# Fitting a nanobody to an NlpC/P60 protein from Vibrio fluvialis

A short helix rich in aromatic rings lies near strands bearing leucine and isoleucine, with polar and charged groups scattered among them. A binder at this site on the Vibrio fluvialis NlpC/P60 family protein must balance covering greasy surface against the cost of taking water away from polar atoms. The structures and binding effects below are all computed, not measured, and may be mistaken.

Target sequence: MAFFYIYNQWQGVPYQLGGNTKRGVDCSAFVQIAYREAWQQPLPRTTSSQSQVGNAIKYKQAKYGDLVFFKTSRTTQHVGVYLGNKLFMHASTSKGVIISRLDNPYWASKFWQFRRIEDPPVVN

Starting nanobody: QVQLQESGGGLVQAGGSLRLSCAASGRTFGIFVMAWFRQTPGKEREFVAAIYWANGETLYADSVKGRLTISRGNAKNTVSLQMNVLKPDDTAVYYCAAFAFDGDRAKIYWGQGTQVTVSS

Backbone model:
């Protein structure tokens, strides 16, 4: 299943810290749901834990399906799913589930890292 | 506003071929992906293929890889889906979709669909 299909089903769902449903979802929960539905691949629940999985990927080598991370403040992290071509989907705090561009000045200034999951993590 | 018009559907025997086409019109300069989805009665639309407008890179669902090919058409803002070695399981309504930025929000625009029927 493609991440574009997941976006079609979730677009516009509002942001809710701690949320994991169509009534409201946070950034790491949306990524967790997307990976589970598209690739049958479990991820940890939190952005902090997700930022530690898989392998770090150089900016120029990022591809469709990689995790993308941002530091939106000194203490706040954000995560999305990279769709290729500088596009990523994420649950935005102000706009809910949307697609945004990495080369947008705001997101470019907050960029932290890409991560790639080579094998599914074992989660019980 | 983006309007999409599909063409090329029809009835075909198993093993046969069809070529679908989709033309986008209206405010098309925000389009960043064009895609094909398909739907059988009682099921959700399923992703078939996508093409990135900026660089022409393509993605395919596993179920169609190697048999269906998305490409840009000759006319501006046109995409095609070449469908080869068709199977009865490919019977569905095929929808063209355009993913376009409208301001800072991505929206999905849908065509009306075109029926593909593959008889055994």
């Amino acid at each position: 299943m493609a991440f574009f299909y997941i976006y079609n089903q979730w677009q516009g769902v509002p942001y809710q810290l701690g949320g994991n449903t169509k009534r409201g979802v946070d950034c790491s929960a949306f990524v967790q749901i997307a990976y589970r539905e598209a690739w049958q691949q479990p991820l940890p629940r939190t952005t902090s834990s997700q930022s530690q999985v898989g392998n770090a990927i150089k900016y120029k080598q990022a591809k469709y399906g990689d995790l993308v991370f941002f530091k939106t403040s000194r203490t706040t992290q954000h995560v999305g799913v990279y769709l290729g071509n500088k596009l990523f989907m994420h649950a935005s705090t102000s706009k809910g589930v949307i697609i945004s561009r990495l080369d947008n000045p705001y997101w470019a200034s907050k960029f932290w890292q890409f991560r790639r999951i080579e094998d599914p993590p074992v989660v019980n | 506003q983006v309007q999409l018009q599909e063409s090329g559907g029809g009835l075909v025997q198993a093993g046969g071929s069809l070529r679908l086409s989709c033309a986008a019109s209206g405010r098309t300069f925000g389009i960043f992906v064009m895609a094909w989805f398909r739907q059988t009665p009682g099921k959700e639309r399923e992703f078939v293929a996508a093409i990135y407008w900026a660089n022409g890179e393509t993605l395919y669902a596993d179920s169609v890889k190697g048999r269906l090919t998305i490409s840009r058409g000759n006319a501006k803002n046109t995409v095609s889906l070449q469908m080869n070695v068709l199977k009865p399981d490919d019977t569905a309504v095929y929808y063209c979709a355009a993913f376009a930025f409208d301001g800072d929000r991505a929206k999905i625009y849908w065509g009306q669909g075109t029926q593909v029927t593959v008889s055994s």

Numbering runs sequentially along each chain, without an antibody scheme. Mutations are always in the binder, and each design is compared with the template, the best design so far.

## Leu59→Tyr

Problem: Leu59, in CDR2, packs against the target's Phe4 and Tyr64. What verdict would you give tyrosine here?

Solution: Unfavourable; predicted binding goes down. Tyr59 keeps Tyr64 but loses Phe4, although the binder's Ala50 now meets Phe4 and its Ile108 reaches the target's Gln11. Leucine probably fits between the two rings better than a long, flat side chain does.

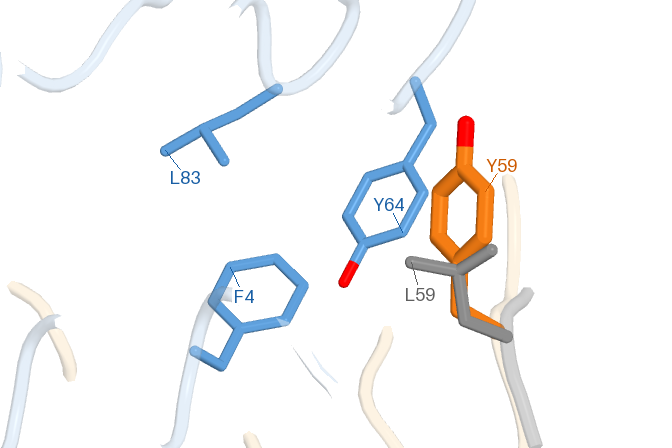
Leu59→Tyr, with the old side chain gray, the new one orange, and the target's Phe4, Tyr64 and Leu83 blue. Dashes in these pictures mark polar contacts in a single prediction; the text follows the consensus of the predictions, so the two can differ.

## Tyr52→Glu

Problem: Tyr52, in CDR2, lies against the target's Phe4, Leu83 and Asn85 and hydrogen-bonds to the Leu83 backbone. Is glutamate beneficial, detrimental or neutral?

Solution: Strongly detrimental in the prediction, with no reliable binding geometry. Losing the ring and bringing a charge to a largely nonpolar patch are both plausible causes.

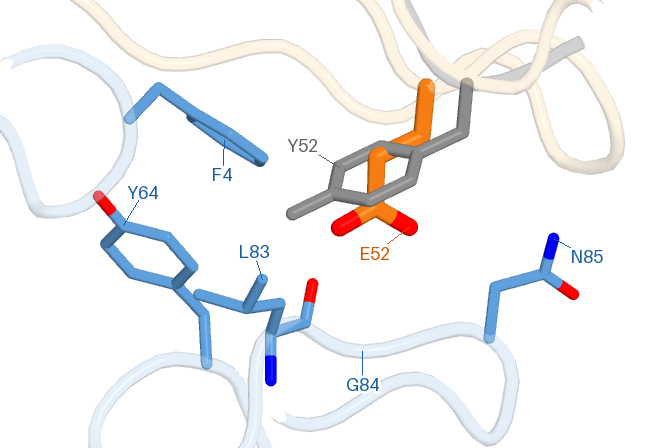
Tyr52→Glu beside the target's Phe4, Leu83 and Asn85.

## Phe99→Ile

Problem: Phe99, in CDR3, rests on Phe4 of the target helix. Is complex formation favoured or disfavoured by isoleucine?

Solution: Disfavoured, as modelled. Ile99 still touches Phe4, but the binder's Glu44 loses its hydrogen bond to the target's Tyr5. A smaller, branched group may support the helix less well than a ring.

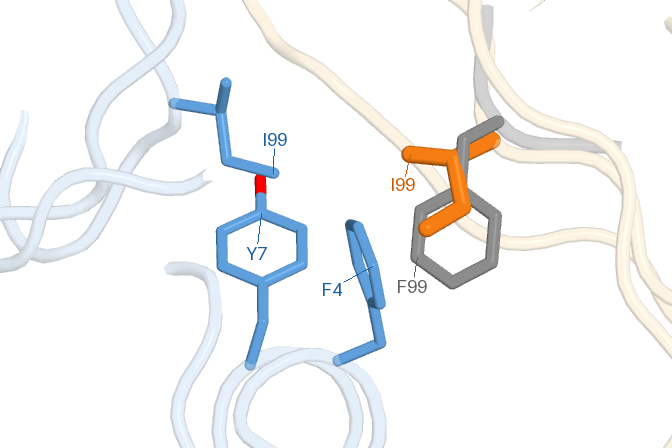
Phe99→Ile with the target's Phe4, Tyr7 and Ile99.

## Arg105→Val

Problem: Arg105, in CDR3, hydrogen-bonds to the backbone of the target's Lys95. Determine whether the valine variant retains, exceeds or falls short of the template's binding.

Solution: It is predicted to exceed it and becomes the template. Val105 has no lasting contact with the target, so contacts do not explain the gain. Removing a flexible positive side chain near Lys95 may be worth more than the hydrogen bond.

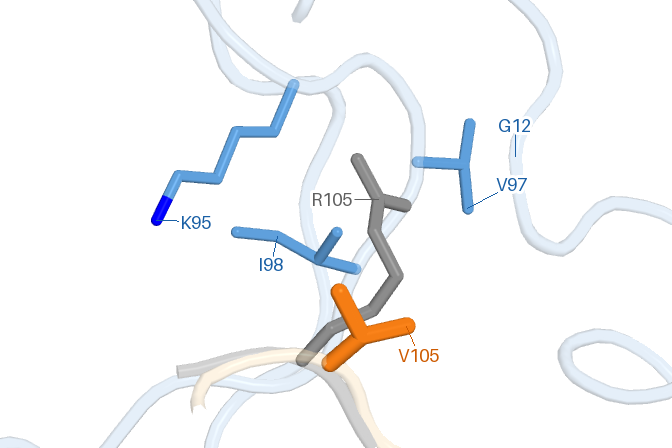
Arg105→Val near the target's Lys95, Val97 and Ile98.

## Phe32→Asp

Problem: Phe32, in CDR1, covers Leu87 and Ile99 on the target's strands. What is your verdict on aspartate?

Solution: Unfavourable; computed binding falls. Asp32 trades that packing for a salt bridge to the target's Arg101. The binder's Phe101 and Val105 pick up contacts, while its Tyr52, Asp104 and Ala106 lose some. An exposed ion pair apparently cannot repay the lost hydrophobic cover.

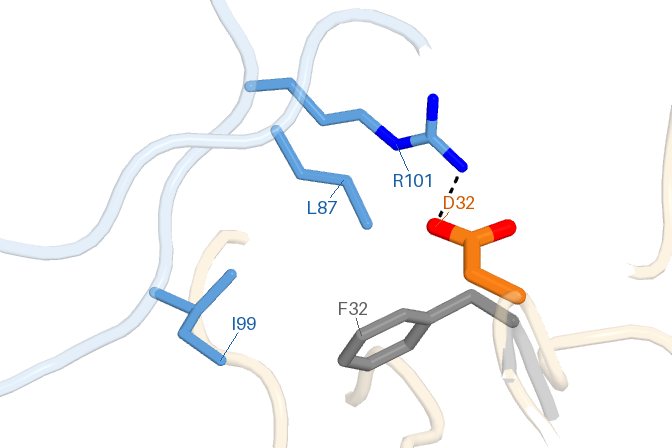
Phe32→Asp with the target's Leu87, Ile99 and Arg101.

## Phe99→Leu + Ile108→Ala

Problem: In CDR3, Phe99 meets the target's Phe4, and Ile108 meets its Tyr7 and Asn8. Label this pair beneficial, detrimental or neutral.

Solution: Detrimental to predicted binding. Leu99 stays on Phe4, but Ala108 only grazes Asn8 and Gln11. The binder's Tyr52 and Asp104 also lose packing on the target's Leu87 and Lys95, respectively. Both mutations remove bulk beside the helix, and their effects cannot be separated.

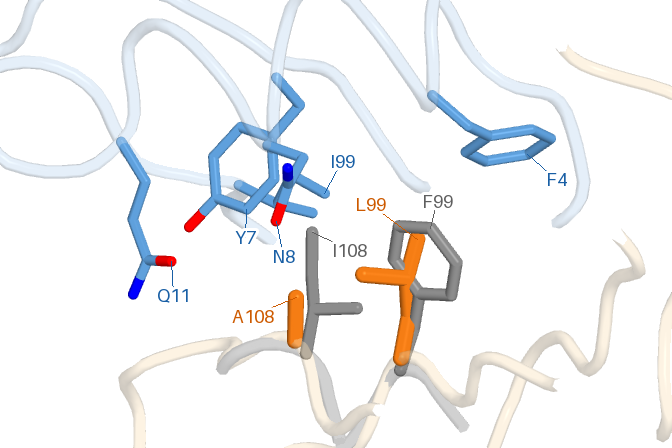
Phe99→Leu + Ile108→Ala along the target's Phe4, Tyr7, Asn8 and Gln11.

## Tyr52→Thr

Problem: In this template, Tyr52 spans the target's Phe4, Leu83, Asn85 and Leu87, with its hydrogen bond to the Leu83 backbone. Does threonine favour or disfavour the complex?

Solution: The complex is predicted to be heavily disfavoured. Thr52 merely brushes Asn85. Since neutral threonine fares badly, as glutamate does, tyrosine's reach and ring surface probably matter more than simply having a hydroxyl or avoiding charge.

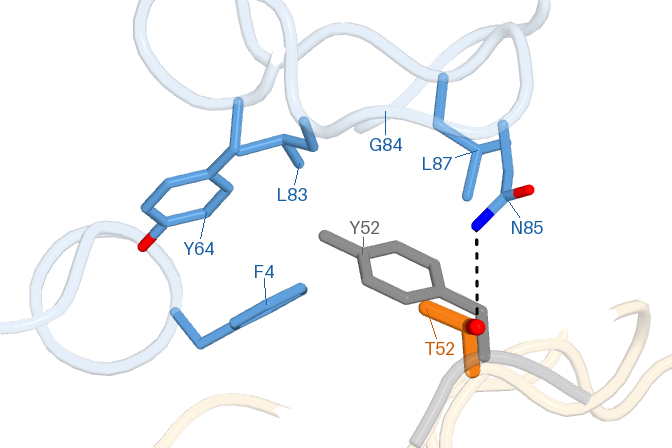
Tyr52→Thr with the target's Phe4, Leu83, Asn85 and Leu87.

## Lys107→Pro

Problem: Lys107, in CDR3, makes only glancing contact with the target's Gln11. Does the proline variant retain, exceed or fall short of the template's binding?

Solution: It exceeds it in the model and is carried forward. Pro107 touches Gln11 just as lightly. The binder's Phe47 gains packing on the target's Phe4, while Ala106 loses packing on Tyr7. Proline restricts backbone rotation, so it may hold the loop in a shape suited to binding.

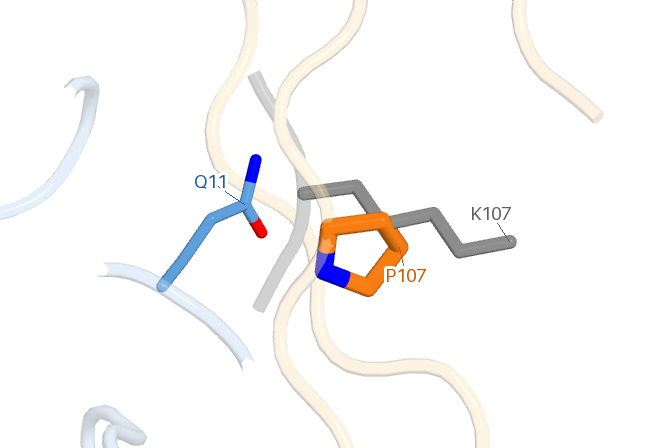
Lys107→Pro next to the target's Gln11.

## Ala106→Val

Problem: Ala106, in CDR3, hydrogen-bonds through its backbone to the target's Tyr7. What verdict does valine earn?

Solution: Neutral; predicted binding is about flat, and the template keeps alanine. Val106 preserves the bond and adds packing on the target's Tyr7, Ile98 and Ile99. There seems to be room for it, but added contact brings no clear gain here.

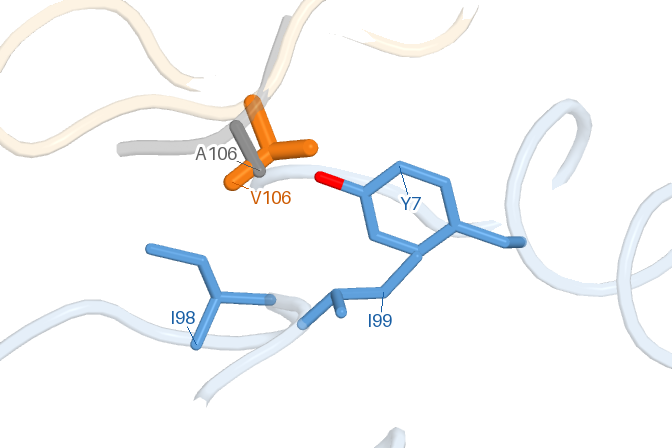
Ala106→Val among the target's Tyr7, Ile98 and Ile99.

## Phe99→Lys

Problem: The binder's Phe99 now touches both Phe4 and Tyr7 of the target. Choose a label for lysine: beneficial, detrimental or neutral.

Solution: Predicted to be severely detrimental, and no trustworthy pose emerges. Where isoleucine at least keeps the surface nonpolar, lysine would probably bury a charge as well as giving up the ring.

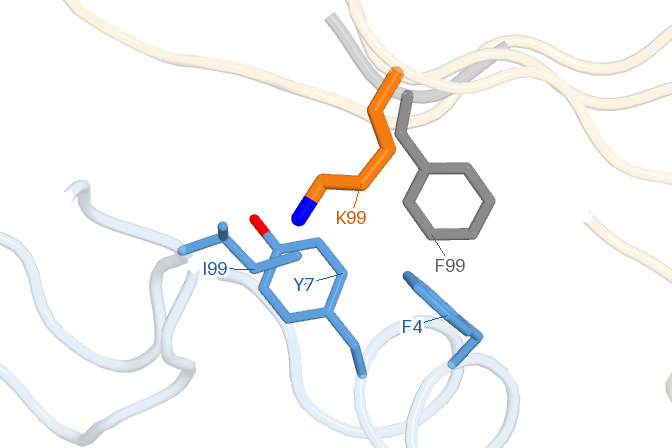
Phe99→Lys laid onto the template's pose, with the target's Phe4, Tyr7 and Ile99.

## Asp102→Glu

Problem: Asp102, in CDR3, makes no persistent contact with the target. Is complex formation favoured or disfavoured by glutamate?

Solution: Neither; predicted formation is essentially unaffected, and aspartate stays. Glu102 also stays clear of the target, so the same charge on a longer arm probably just sits in water.

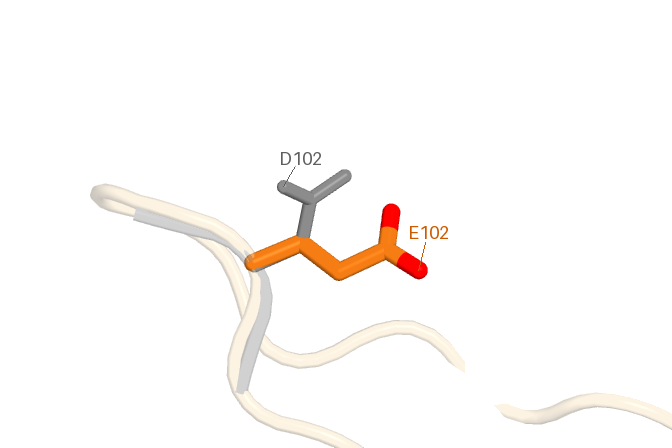
Asp102→Glu, with no target residue near enough to draw.

## Ile108→Leu

Problem: Ile108 lies along the target's Tyr7, Asn8 and Gln11. Determine whether its isomer leucine retains, exceeds or falls short of the template's binding.

Solution: It is predicted to fall far short. Leu108 keeps only Asn8. Isoleucine branches at the beta carbon and leucine one carbon farther out, which suggests that bulk close to the backbone is what fits this part of the helix.

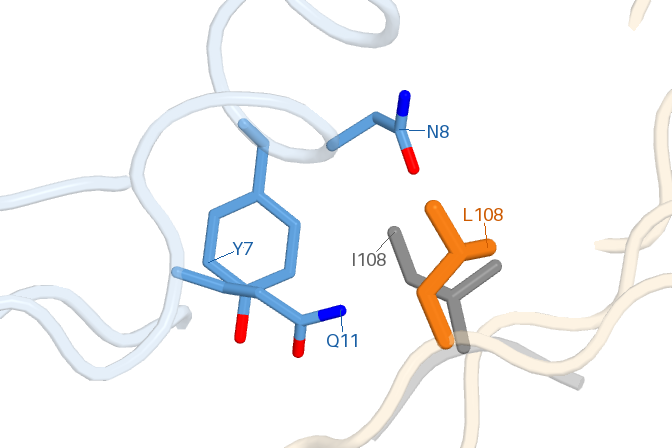
Ile108→Leu against the target's Tyr7, Asn8 and Gln11.

## Ala106→Val + Ile108→Val

Problem: Ala106 bonds through its backbone to the target's Tyr7, and Ile108 touches Tyr7, Asn8 and Gln11. What verdict would you give valine at both positions?

Solution: Favourable; predicted binding rises, and both mutations enter the template. Val106 keeps the bond and packs on Tyr7, Ile98 and Ile99, while Val108 holds Tyr7 and Asn8.

In the binder's framework, Arg45 gains packing on the target's Tyr5, and Trp110 a hydrogen bond to Asn8. Glu44 loses its bond to Tyr5, and Phe47 leaves Phe4. Val106 alone is neutral, so the gain may come from Val108 or from the pairing; Val108 is not tested alone.

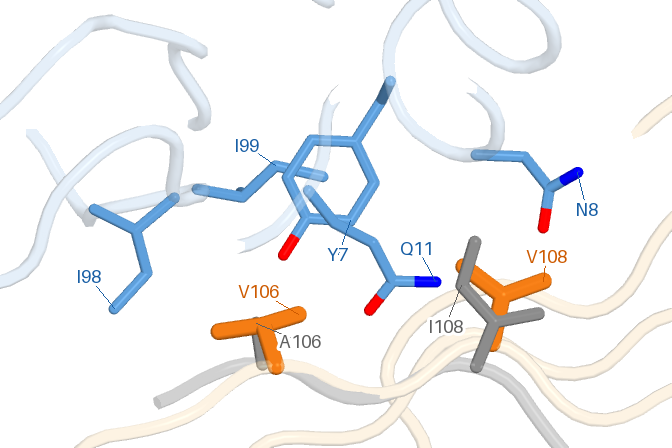
Ala106→Val + Ile108→Val with the target's Tyr7, Asn8, Gln11, Ile98 and Ile99.

## Pro107→Lys

Problem: Pro107, now between two valines, skims the target's Gln11. Is a return to lysine beneficial, detrimental or neutral?

Solution: Sharply detrimental, by prediction. Lys107 skims Gln11 too, but the binder's Tyr52, in another loop, loses packing on the target's Leu83. So large a drop with so little local change supports the inference that proline acts through loop shape.

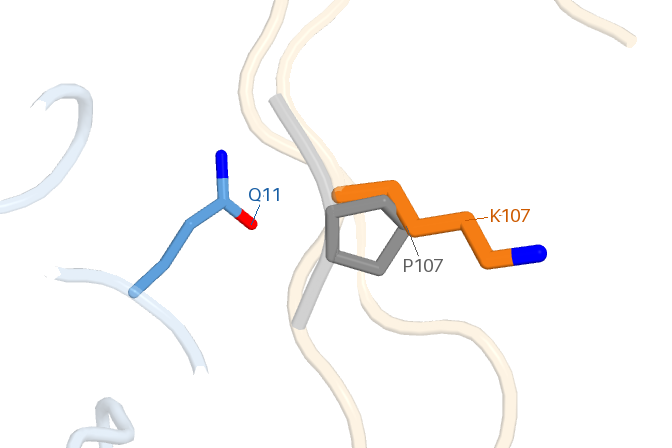
Pro107→Lys next to the target's Gln11.

## Val105→Phe

Problem: Val105 now lightly touches the target's Ile98. Does phenylalanine favour or disfavour complex formation?

Solution: Neither, as computed, so valine remains. Phe105 also only grazes Ile98. With small and large nonpolar groups faring alike, the earlier gain here probably reflects removing arginine more than any particular fit.

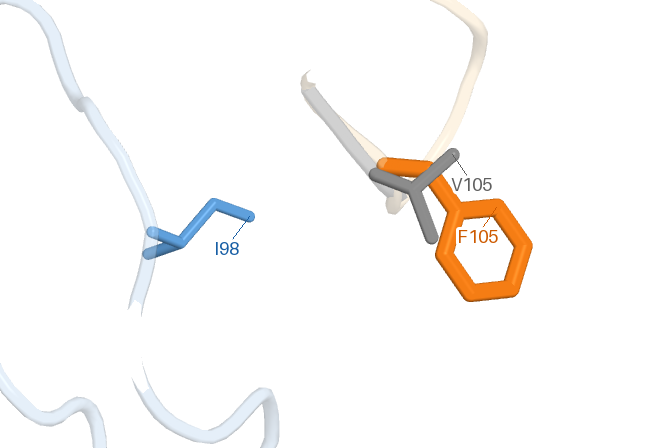
Val105→Phe near the target's Ile98.

## Val33→Asn + Pro107→Asp

Problem: Val33, in CDR1, packs on the target's Phe4, and Pro107 brushes its Gln11. Does this variant retain, exceed or fall short of the template's binding?

Solution: Its predicted binding falls far short, with no dependable pose. Asparagine would put a polar amide against Phe4, and aspartate removes proline's restraint. Either could be responsible.

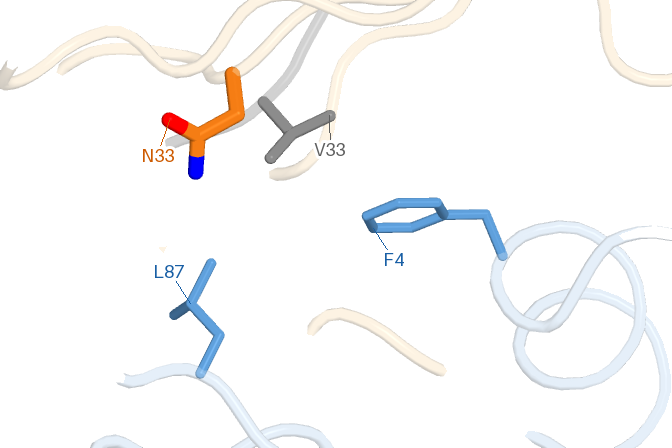
Val33→Asn laid onto the template's pose, with the target's Phe4 and Leu87.

## The resulting design

The best design carries Arg105→Val + Ala106→Val + Lys107→Pro + Ile108→Val, all in CDR3. It is predicted to bind far better than the starting nanobody, with a confidently modelled interface.

Final sequence: QVQLQESGGGLVQAGGSLRLSCAASGRTFGIFVMAWFRQTPGKEREFVAAIYWANGETLYADSVKGRLTISRGNAKNTVSLQMNVLKPDDTAVYYCAAFAFDGDVVPVYWGQGTQVTVSS

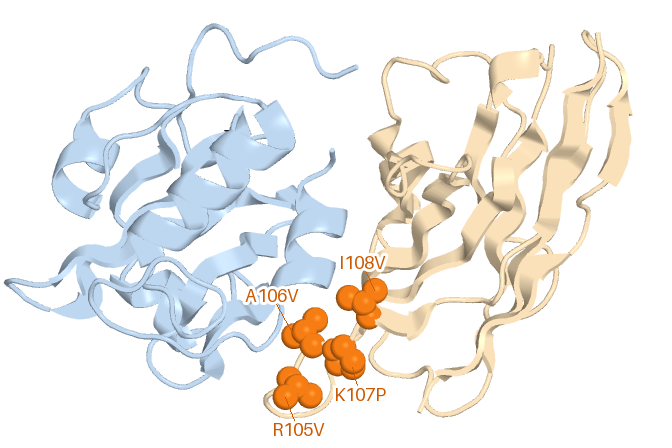
The whole final complex, target pale blue and binder pale orange, with side chains that differ from the start as orange spheres.

## What this target wants

The predictions favour nonpolar cover around the target's Phe4, supplied by the binder's Val33, Tyr52, Leu59 and Phe99. Position 52 prefers tyrosine, which also reaches the Leu83 backbone, 99 prefers phenylalanine, and 59 prefers leucine to tyrosine. The binder's Phe32 and Phe101 cover the target's Leu87 and Ile99. Framework contacts with Tyr5 and Asn8, hydrogen bonds to Asn85 and a salt bridge from Asp104 to Lys95 complete the modelled interface, though none of their binder partners is mutated here.

Beside the target's Tyr7 and Asn8, the predictions favour a compact CDR3: valines together at 106 and 108, with proline between them. Position 105 accepts valine or phenylalanine, and 102 either acidic residue. They weigh against charges in place of the rings at 32, 52 and 99, smaller side chains at 52 and 99, leucine at 108, arginine at 105, and giving up Pro107.